User: A tryptophan lies on one of the target's strands, with hydrophobic neighbours and acidic loops nearby. The target is a YbjN domain-containing protein from Bacteroidales, possibly just one domain of it, and the binder is a nanobody.

Target sequence: MIFKGINQSTLRDLLDEAGIATKKDDDGDLMTVLSADDDFPYDMIAWFMVEDNWLTIITRSFDFKVKDPYTVANEYNRTHRAVSCIAEDDAVFFKLGFLLDEEVSTQYVIENCLRFGVGCSWHSFADIWKAQNS

Starting nanobody: QVQLVQSGGGLVQAGGSLRLSCAASVRLSRHTILGWYRQAPGKQRELVADITSTGSAYYADSGKGRFTISRDNAKNTVYLQMNRLKPEDTAVYYCHARRKFSTSPFAWGQGTQVTVSS

Predicted starting complex, target first:
């Protein structure tokens, strides 16, 4: 299916179709939590935000402390195309942005924006954790 | 660059009230959380209260039930009403602004002294 432009209602429908269960936070933005497992022992929060046809995804793990986070973020950004790693104090978080102001397929957004954004962020946290604890 | 300009504060006897104000120089995004920290001499800066753009408020235990945070988005201003003040509330109070997905404020106010005499 092809659509043009993205808003909160469209985003919620796409997230539902992607199999990503969300709730609204206090600002009305859609969010989900991926629970800790054997690969990454901390929860990850993902926010999905739309403004001016921009889809922005922020992923953060508040309890995961990262050694030398500015070096980690810089090296990450040298080797990754779509996901930006941002260092802050003793942590990192990830950001993705997609301008969806023209005709796009729903399947492209579901797979390459929503599922990819969540999946890549999770694996990136897991990789950093494994490197730091190996 | 966002500037936060504080007003209010001063000397008050125990049991009294004060109202602190903090205004931003520019319109703030809906993802901005405004709040108040305080720092007593020799102590670490601690969160007092913060509030989202939709009015959801958090209060630290030290002021819960005595302090009320509120926000006027049209004026880009946050307020802290402090009632039943105690000598332990004596500190420099700082307003701050941060984004909801960040732990680091992007702006701080200049600070205002609150002194509660017994």
């Amino acid at each position: 299916m092809i659509f043009k432009g993205i808003n909160q209602s469209t985003l919620r429908d796409l997230l539902d179709e992607a199999g990503i269960a969300t709730k609204k936070d206090d600002d009305g933005d859609l969010m989900t939590v991926l629970s800790a497992d054997d690969d990454f022992p901390y929860d990850m929060i993902a926010w999905f935000m739309v403004e001016d046809n921009w889809l922005t995804i922020i992923t953060r793990s508040f309890d995961f402390k990262v050694k030398d986070p500015y070096t980690v973020a810089n090296e990450y950004n040298r080797t990754h195309r779509a996901v930006s790693c941002i260092a802050e104090d003793d942590a990192v978080f990830f950001k993705l942005g997609f301008l969806l102001d023209e005709e796009v397929s729903t399947q492209y957004v579901i797979e390459n924006c929503l599922r990819f954004g969540v999946g890549c962020s999770w694996h990136s946290f897991a990789d950093i954790w494994k490197a730091q604890n190996s | 660059q966002v500037q936060l300009v504080q007003s209010g504060g001063g000397l008050v006897q125990a049991g009294g009230s004060l109202r602190l104000s903090c205004a931003a120089s520019v319109r703030l995004s809906r993802h901005t959380i405004l709040g108040w920290y305080r720092q007593a001499p020799g102590k670490q800066r601690e969160l007092v209260a913060d509030i989202t753009s939709t009015g959801s408020a958090y209060y630290a235990d030290s002021g819960k039930g005595r302090f009320t945070i509120s926000r006027d988005n049209a004026k880009n201003t946050v307020y802290l009403q402090m009632n039943r003040l105690k000598p332990e509330d004596t500190a420099v109070y700082y307003c701050h602004a941060r984004r909801k997905f960040s732990t680091s404020p992007f702006a701080w106010g200049q600070g205002t002294q609150v002194t509660v005499s017994s």

How should I read the comparisons?

Model: All structures and binding effects here are predicted, not measured. Each variant is built on the best design so far and compared with it. Numbering runs sequentially along each chain, with no antibody scheme.

User: What about tyrosine in place of the binder's Ser56 in CDR2, with isoleucine in place of Phe101 in CDR3?

Model: The starting design has no reliable placement on the target, so neither original residue has known partners. Predicted affinity falls. The variant's placement is also uncertain, so contacts cannot explain the drop.

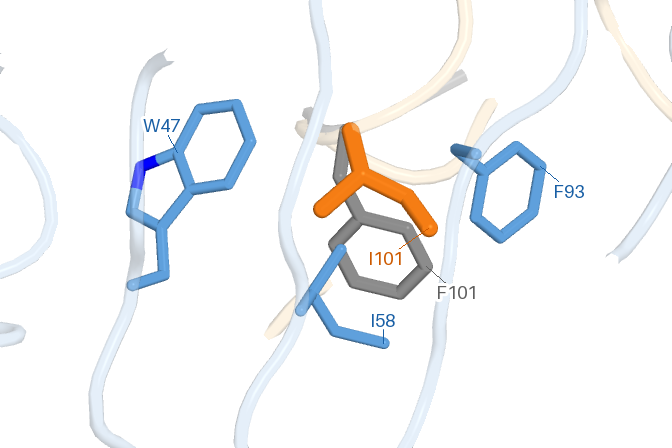
Isoleucine in place of Phe101 near target Trp47, Ile58 and Phe93, with the old side chain gray, the new one orange and target residues blue. In every panel, a dashed line is a polar contact in that particular model; the text follows the consensus of the predictions, so the two can differ.

User: And phenylalanine in place of Lys100 in CDR3?

Model: The lysine's partners are likewise unknown. This mutation is predicted to be harmful. The binding mode remains unresolved, leaving no structural explanation.

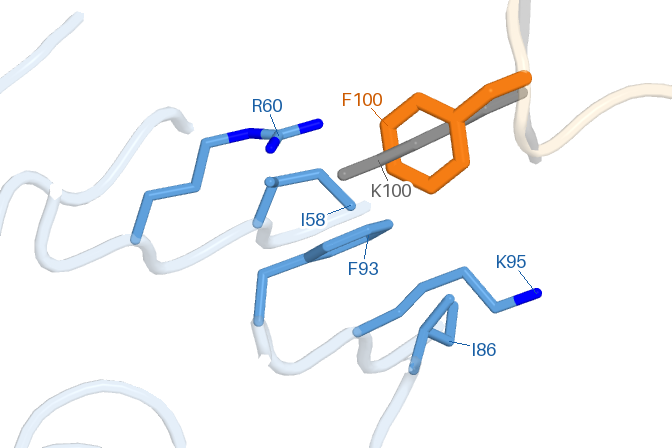
Phenylalanine in place of Lys100, with the old binder laid onto the new pose, near target Ile58, Arg60, Phe93 and Lys95.

User: What does tryptophan in place of Phe101 do?

Model: The phenylalanine has no dependable contacts to compare. Predicted binding is improved, and this becomes the best design so far. A defined pose emerges, with Trp101 against the target's Trp47, Met49, Ile58 and Phe93 and its backbone hydrogen-bonded to target Arg60. The larger indole ring probably covers this hydrophobic patch more fully.

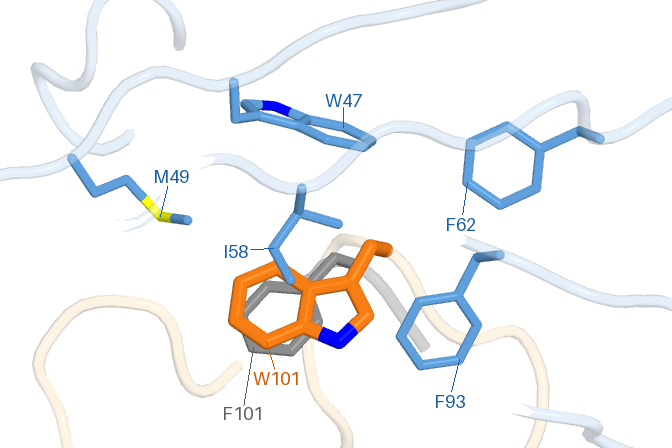
Tryptophan in place of Phe101, with target Trp47, Met49, Ile58 and Phe93.

User: How about glycine in place of Arg30 in CDR1, plus isoleucine in place of Thr103 in CDR3?

Model: Arg30 forms a salt bridge with the target's Asp29 and a hydrogen bond to the backbone of its Asp27, while Thr103 rests against target Phe62. The predicted effect is negative. Gly30 only grazes Asp27; Ile103 keeps the Phe62 contact and makes a backbone hydrogen bond to target Glu88. The lost charge pairing is a plausible cause, though the mutations cannot be separated here.

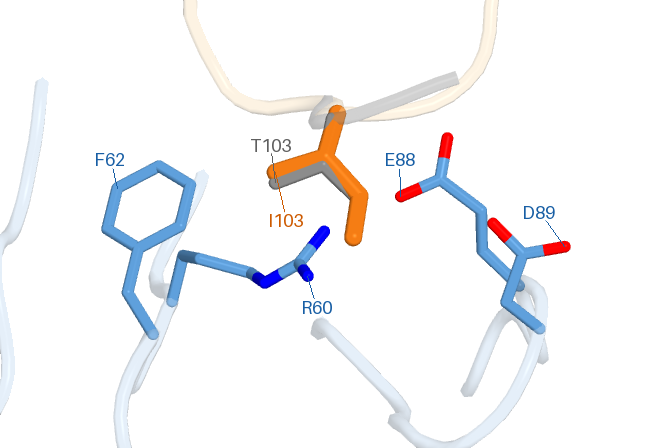
Isoleucine in place of Thr103, with target Arg60, Phe62, Glu88 and Asp89.

User: What about valine in place of His31 in CDR1, with asparagine in place of Lys100?

Model: His31 touches the target's Met49. Lys100 lies along target Trp47 and forms salt bridges with Asp25, Asp27 and Asp29. Predicted affinity falls sharply, and the pose becomes uncertain again. Removing a positive charge from that acidic cluster could be responsible, but the valine may contribute too.

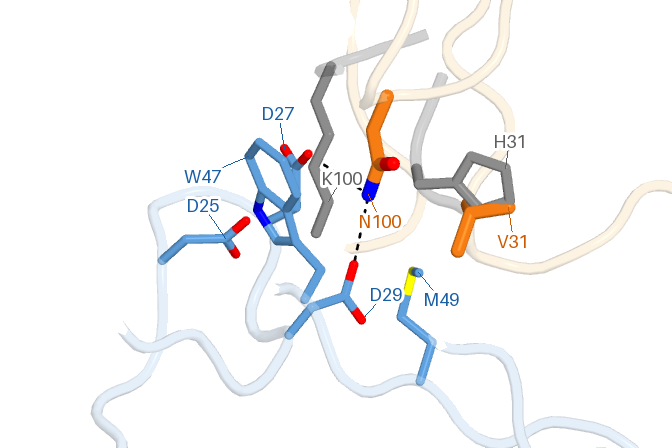
Asparagine in place of Lys100 and valine in place of His31, with target Asp25, Asp27, Asp29, Trp47 and Met49.

User: And arginine in place of His31?

Model: The histidine's only partner is target Met49. Arginine is predicted to be advantageous and is carried forward. It still touches Met49 and adds salt bridges to the target's Asp29 and Glu51, presumably because it is longer and more reliably charged. Nearby, the binder's Arg30 gains a salt bridge to target Asp27 and its Thr52 a hydrogen bond to target Asp26, although its Thr54 leaves Asp27.

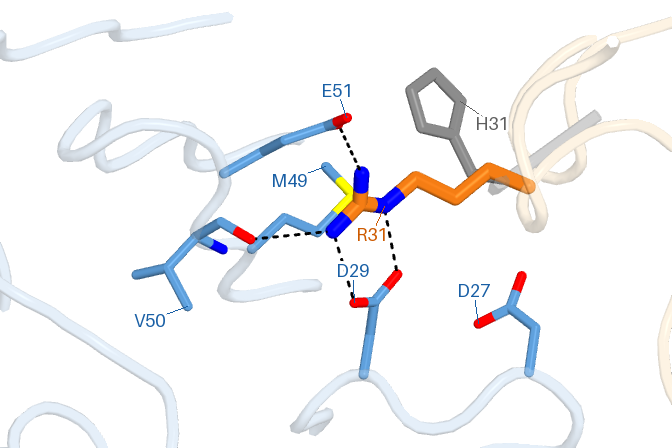
Arginine in place of His31, with target Asp29, Met49 and Glu51.

User: What happens with tyrosine in place of Thr52 in CDR2 and phenylalanine in place of Trp101?

Model: Thr52 hydrogen-bonds to the target's Asp26, and Trp101 covers the hydrophobic patch. The pair is predicted to be very damaging. Tyr52 touches Asp26 without that bond, the binder's Thr54 lets go of Asp26, and Phe101 misses target Met49. The smaller ring probably matters, given the earlier comparison at position 101, but tyrosine's share is unknown.

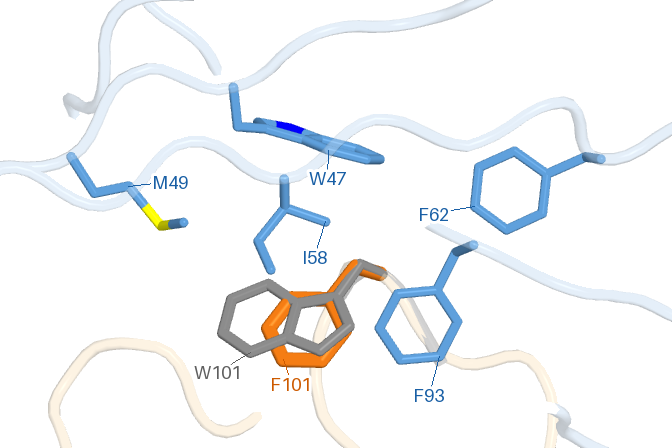
Phenylalanine in place of Trp101, with target Trp47, Met49, Ile58 and Phe93.

User: And proline in place of Trp101, alone?

Model: The tryptophan contacts the target's Trp47, Met49, Ile58 and Phe93, with a backbone bond to Arg60. Predicted binding is greatly reduced. Proline keeps most of these partners but loses Met49, and the binder's Arg30 and Thr52 lose bonds to the acidic loop. Such a small ring likely leaves much of the patch uncovered.

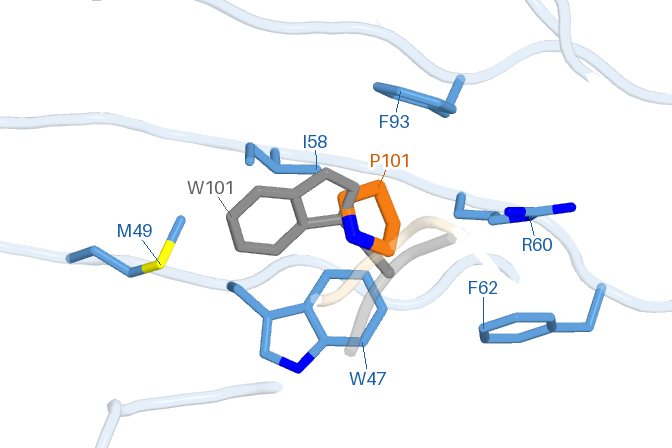
Proline in place of Trp101, with target Trp47, Met49, Ile58, Arg60 and Phe93.

User: What does lysine in place of Arg31 do?

Model: Arg31 pairs with the target's Asp29 and Glu51 while touching Met49. The predicted effect is strongly negative. Lysine retains Asp29 and Met49 but not Glu51, and the same bonds from the binder's Arg30 and Thr52 disappear. Charge alone seems insufficient: arginine's broad guanidinium group can span carboxylates that lysine's compact amine does not.

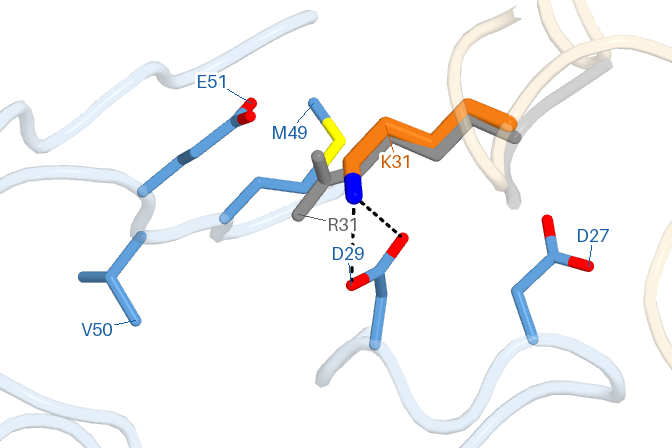
Lysine in place of Arg31, with target Asp29, Met49 and Glu51.

User: How about tyrosine in place of Ser102 in CDR3?

Model: The serine hydrogen-bonds to the target's Glu88. Predicted affinity falls. Tyrosine leans against target Glu88 and Phe93 without that bond, and the binder's Ser104 picks up a bond to Glu88. The binder's Thr52 and Thr54 lose their hydrogen bonds to target Asp26, suggesting that the bulky ring shifts the nanobody.

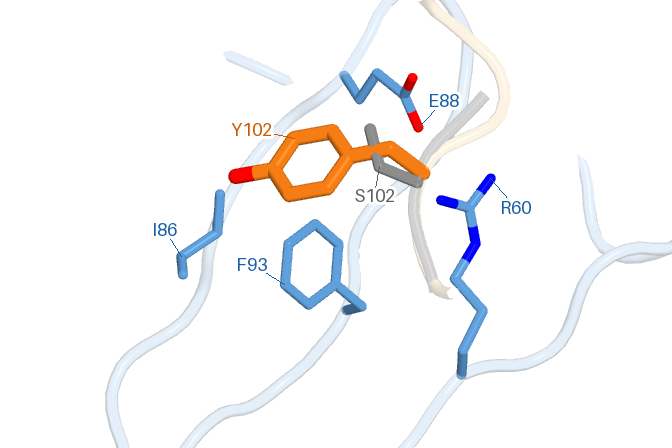
Tyrosine in place of Ser102, with target Arg60, Glu88 and Phe93.

User: And serine in place of Arg30?

Model: Arg30 now forms salt bridges with the target's Asp27 and Asp29, besides bonding to the Asp27 backbone. The mutation is predicted to be very harmful. Serine scarcely reaches Asp27, and the binder's Thr52 loses target Asp26. A short, neutral side chain apparently cannot hold this acidic loop.

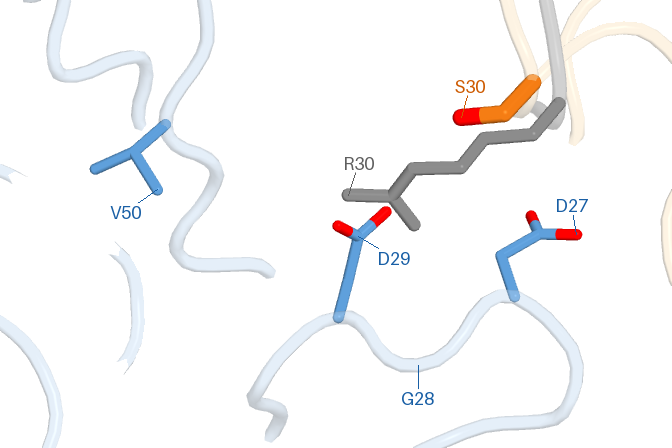
Serine in place of Arg30, with target Asp27, Gly28 and Asp29.

User: What about tyrosine in place of Arg31?

Model: Here again the arginine links the target's Asp29 and Glu51 beside Met49. Predicted binding is much reduced. Tyrosine keeps only Met49, and the binder's Arg30 and Thr52 again lose bonds to the loop. Contact with the methionine seems a poor substitute for pairing with the acids.

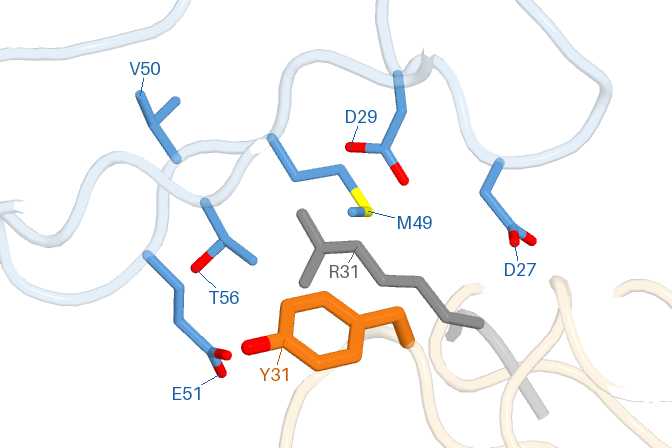
Tyrosine in place of Arg31, with target Asp29, Met49 and Glu51.

User: And phenylalanine in place of Arg30?

Model: The arginine's partners are target Asp27 and Asp29. Phenylalanine is predicted to be damaging, though less so than serine. Its ring lies against Asp27 without salt bridges or the hydrogen bond. Bulk may preserve some useful contact, but it does not appear to replace the charge.

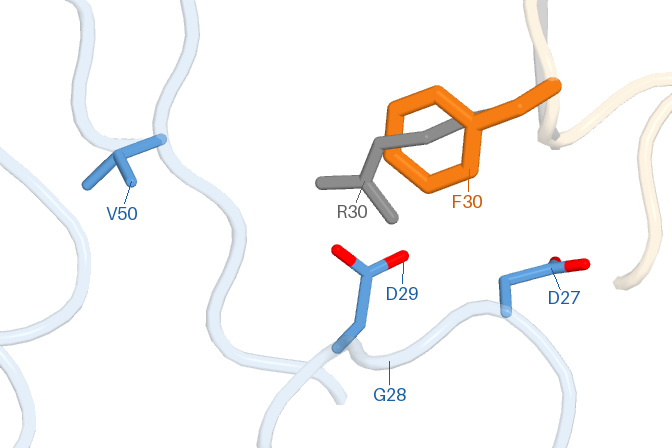
Phenylalanine in place of Arg30, with target Asp27, Gly28 and Asp29.

User: What does proline in place of Ser104 in CDR3 do?

Model: Ser104 touches the target's Glu88 and bonds to it through the backbone. Predicted binding is essentially unchanged, and the serine stays. Proline lacks a backbone NH and loses that bond, but touches target Glu88 and Asp89. The binder also gives up hydrogen bonds to target Asp26 and contact with Phe62, so the contacts do not fully explain the even result.

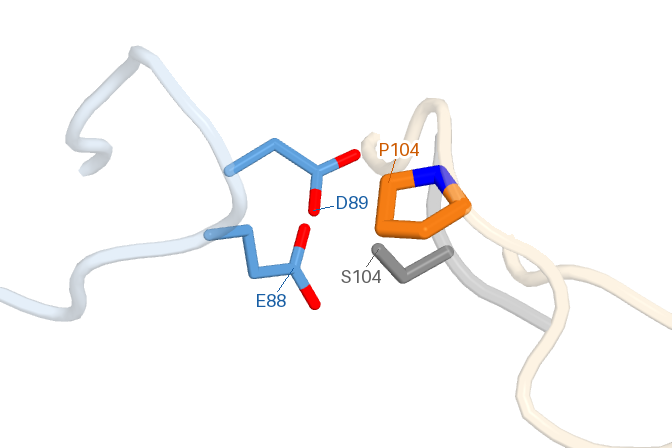
Proline in place of Ser104, with target Glu88 and Asp89.

User: How about glutamate in place of Arg99 in CDR3, with alanine in place of Ser104?

Model: Arg99 has no consistent partner on the target, while Ser104 has its contact and backbone bond with target Glu88. Predicted affinity rises, making this the best design so far. Glu99 also makes no lasting contact, and Ala104 touches Glu88 without the bond. Nothing in these contacts accounts for the gain.

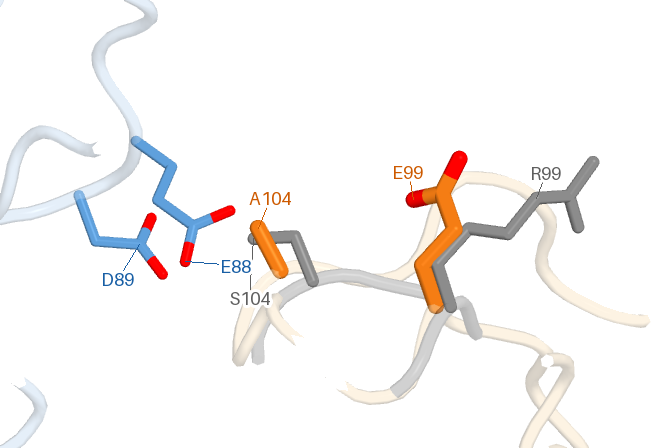
Alanine in place of Ser104 and glutamate in place of Arg99, shown with target Glu88 and Asp89.

User: And serine in place of Ala104, keeping Glu99?

Model: The alanine sits against target Glu88. The reversal is predicted to be harmless, with no clear gain, so alanine stays. Serine simply touches Glu88 too. This points to Glu99 as the source of the previous improvement, perhaps through an indirect effect on the shape of CDR3.

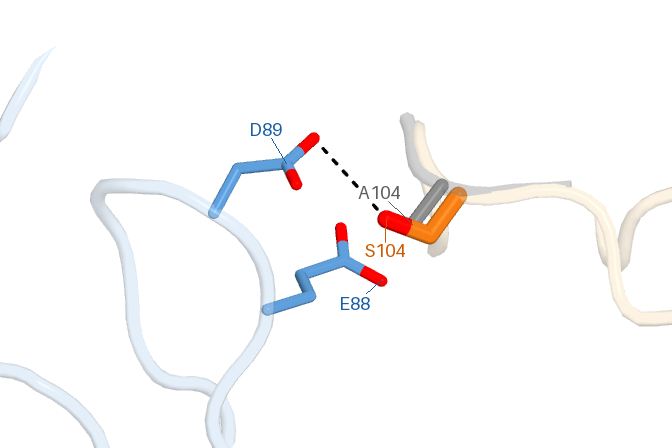
Serine in place of Ala104, with target Glu88 and Asp89.

User: What about arginine in place of Lys100?

Model: Lys100 forms salt bridges with the target's Asp25, Asp27 and Asp29 and rests on Trp47. Predicted affinity falls steeply. Arginine keeps all those partners, so its own contacts do not explain the loss. However, the binder's Arg30 loses its salt bridge to Asp27, and its Thr54 loses packing against target Asp26. The larger head group may crowd a space that suits lysine.

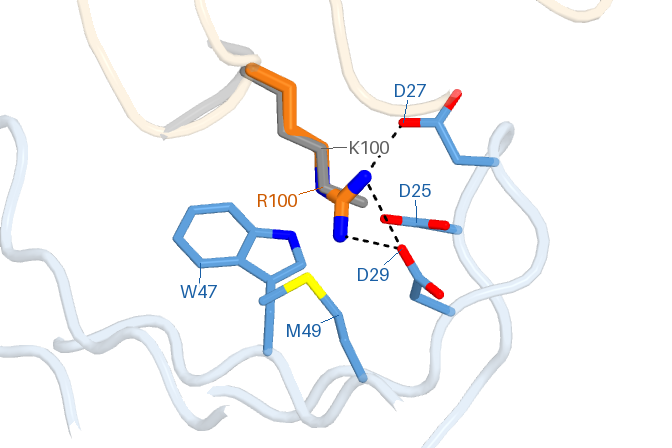
Arginine in place of Lys100, with target Asp25, Asp27, Asp29 and Trp47.

User: Which design is best overall, and what does this target want?

Model: The best has arginine in place of His31, glutamate in place of Arg99, tryptophan in place of Phe101 and alanine in place of Ser104. Its predicted binding is greatly improved over the start, although the modelled interface is only moderately certain.

Final nanobody: QVQLVQSGGGLVQAGGSLRLSCAASVRLSRRTILGWYRQAPGKQRELVADITSTGSAYYADSGKGRFTISRDNAKNTVYLQMNRLKPEDTAVYYCHAREKWSTAPFAWGQGTQVTVSS

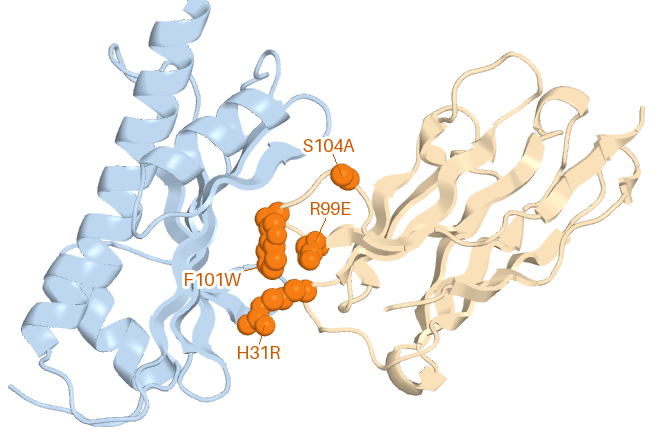
The whole final complex, with the target pale blue, the binder pale orange and side chains that differ from the start as orange spheres.

The predictions favor a large aromatic anchor beside well-fitted positive charges. The binder's Trp101 covers the target's Trp47, Met49, Ile58 and Phe93. The target's acidic stretch takes arginine at binder position 30 for Asp27 and Asp29, arginine at 31 for Asp29 and Glu51, and lysine at 100 for Asp25, Asp27 and Asp29.

Small polar residues line the edges: the binder's Thr52, Thr54 and Ser56 hydrogen-bond to target Asp26, and its Ser102 and Thr103 to target Glu88. Binder position 104 accepts alanine, serine or proline, and glutamate appears preferable to arginine at 99, away from steady contact.

The predictions argue against shrinking the anchor, putting a bulky ring at 102, neutralizing positions 30, 31 or 100, and treating lysine and arginine as interchangeable.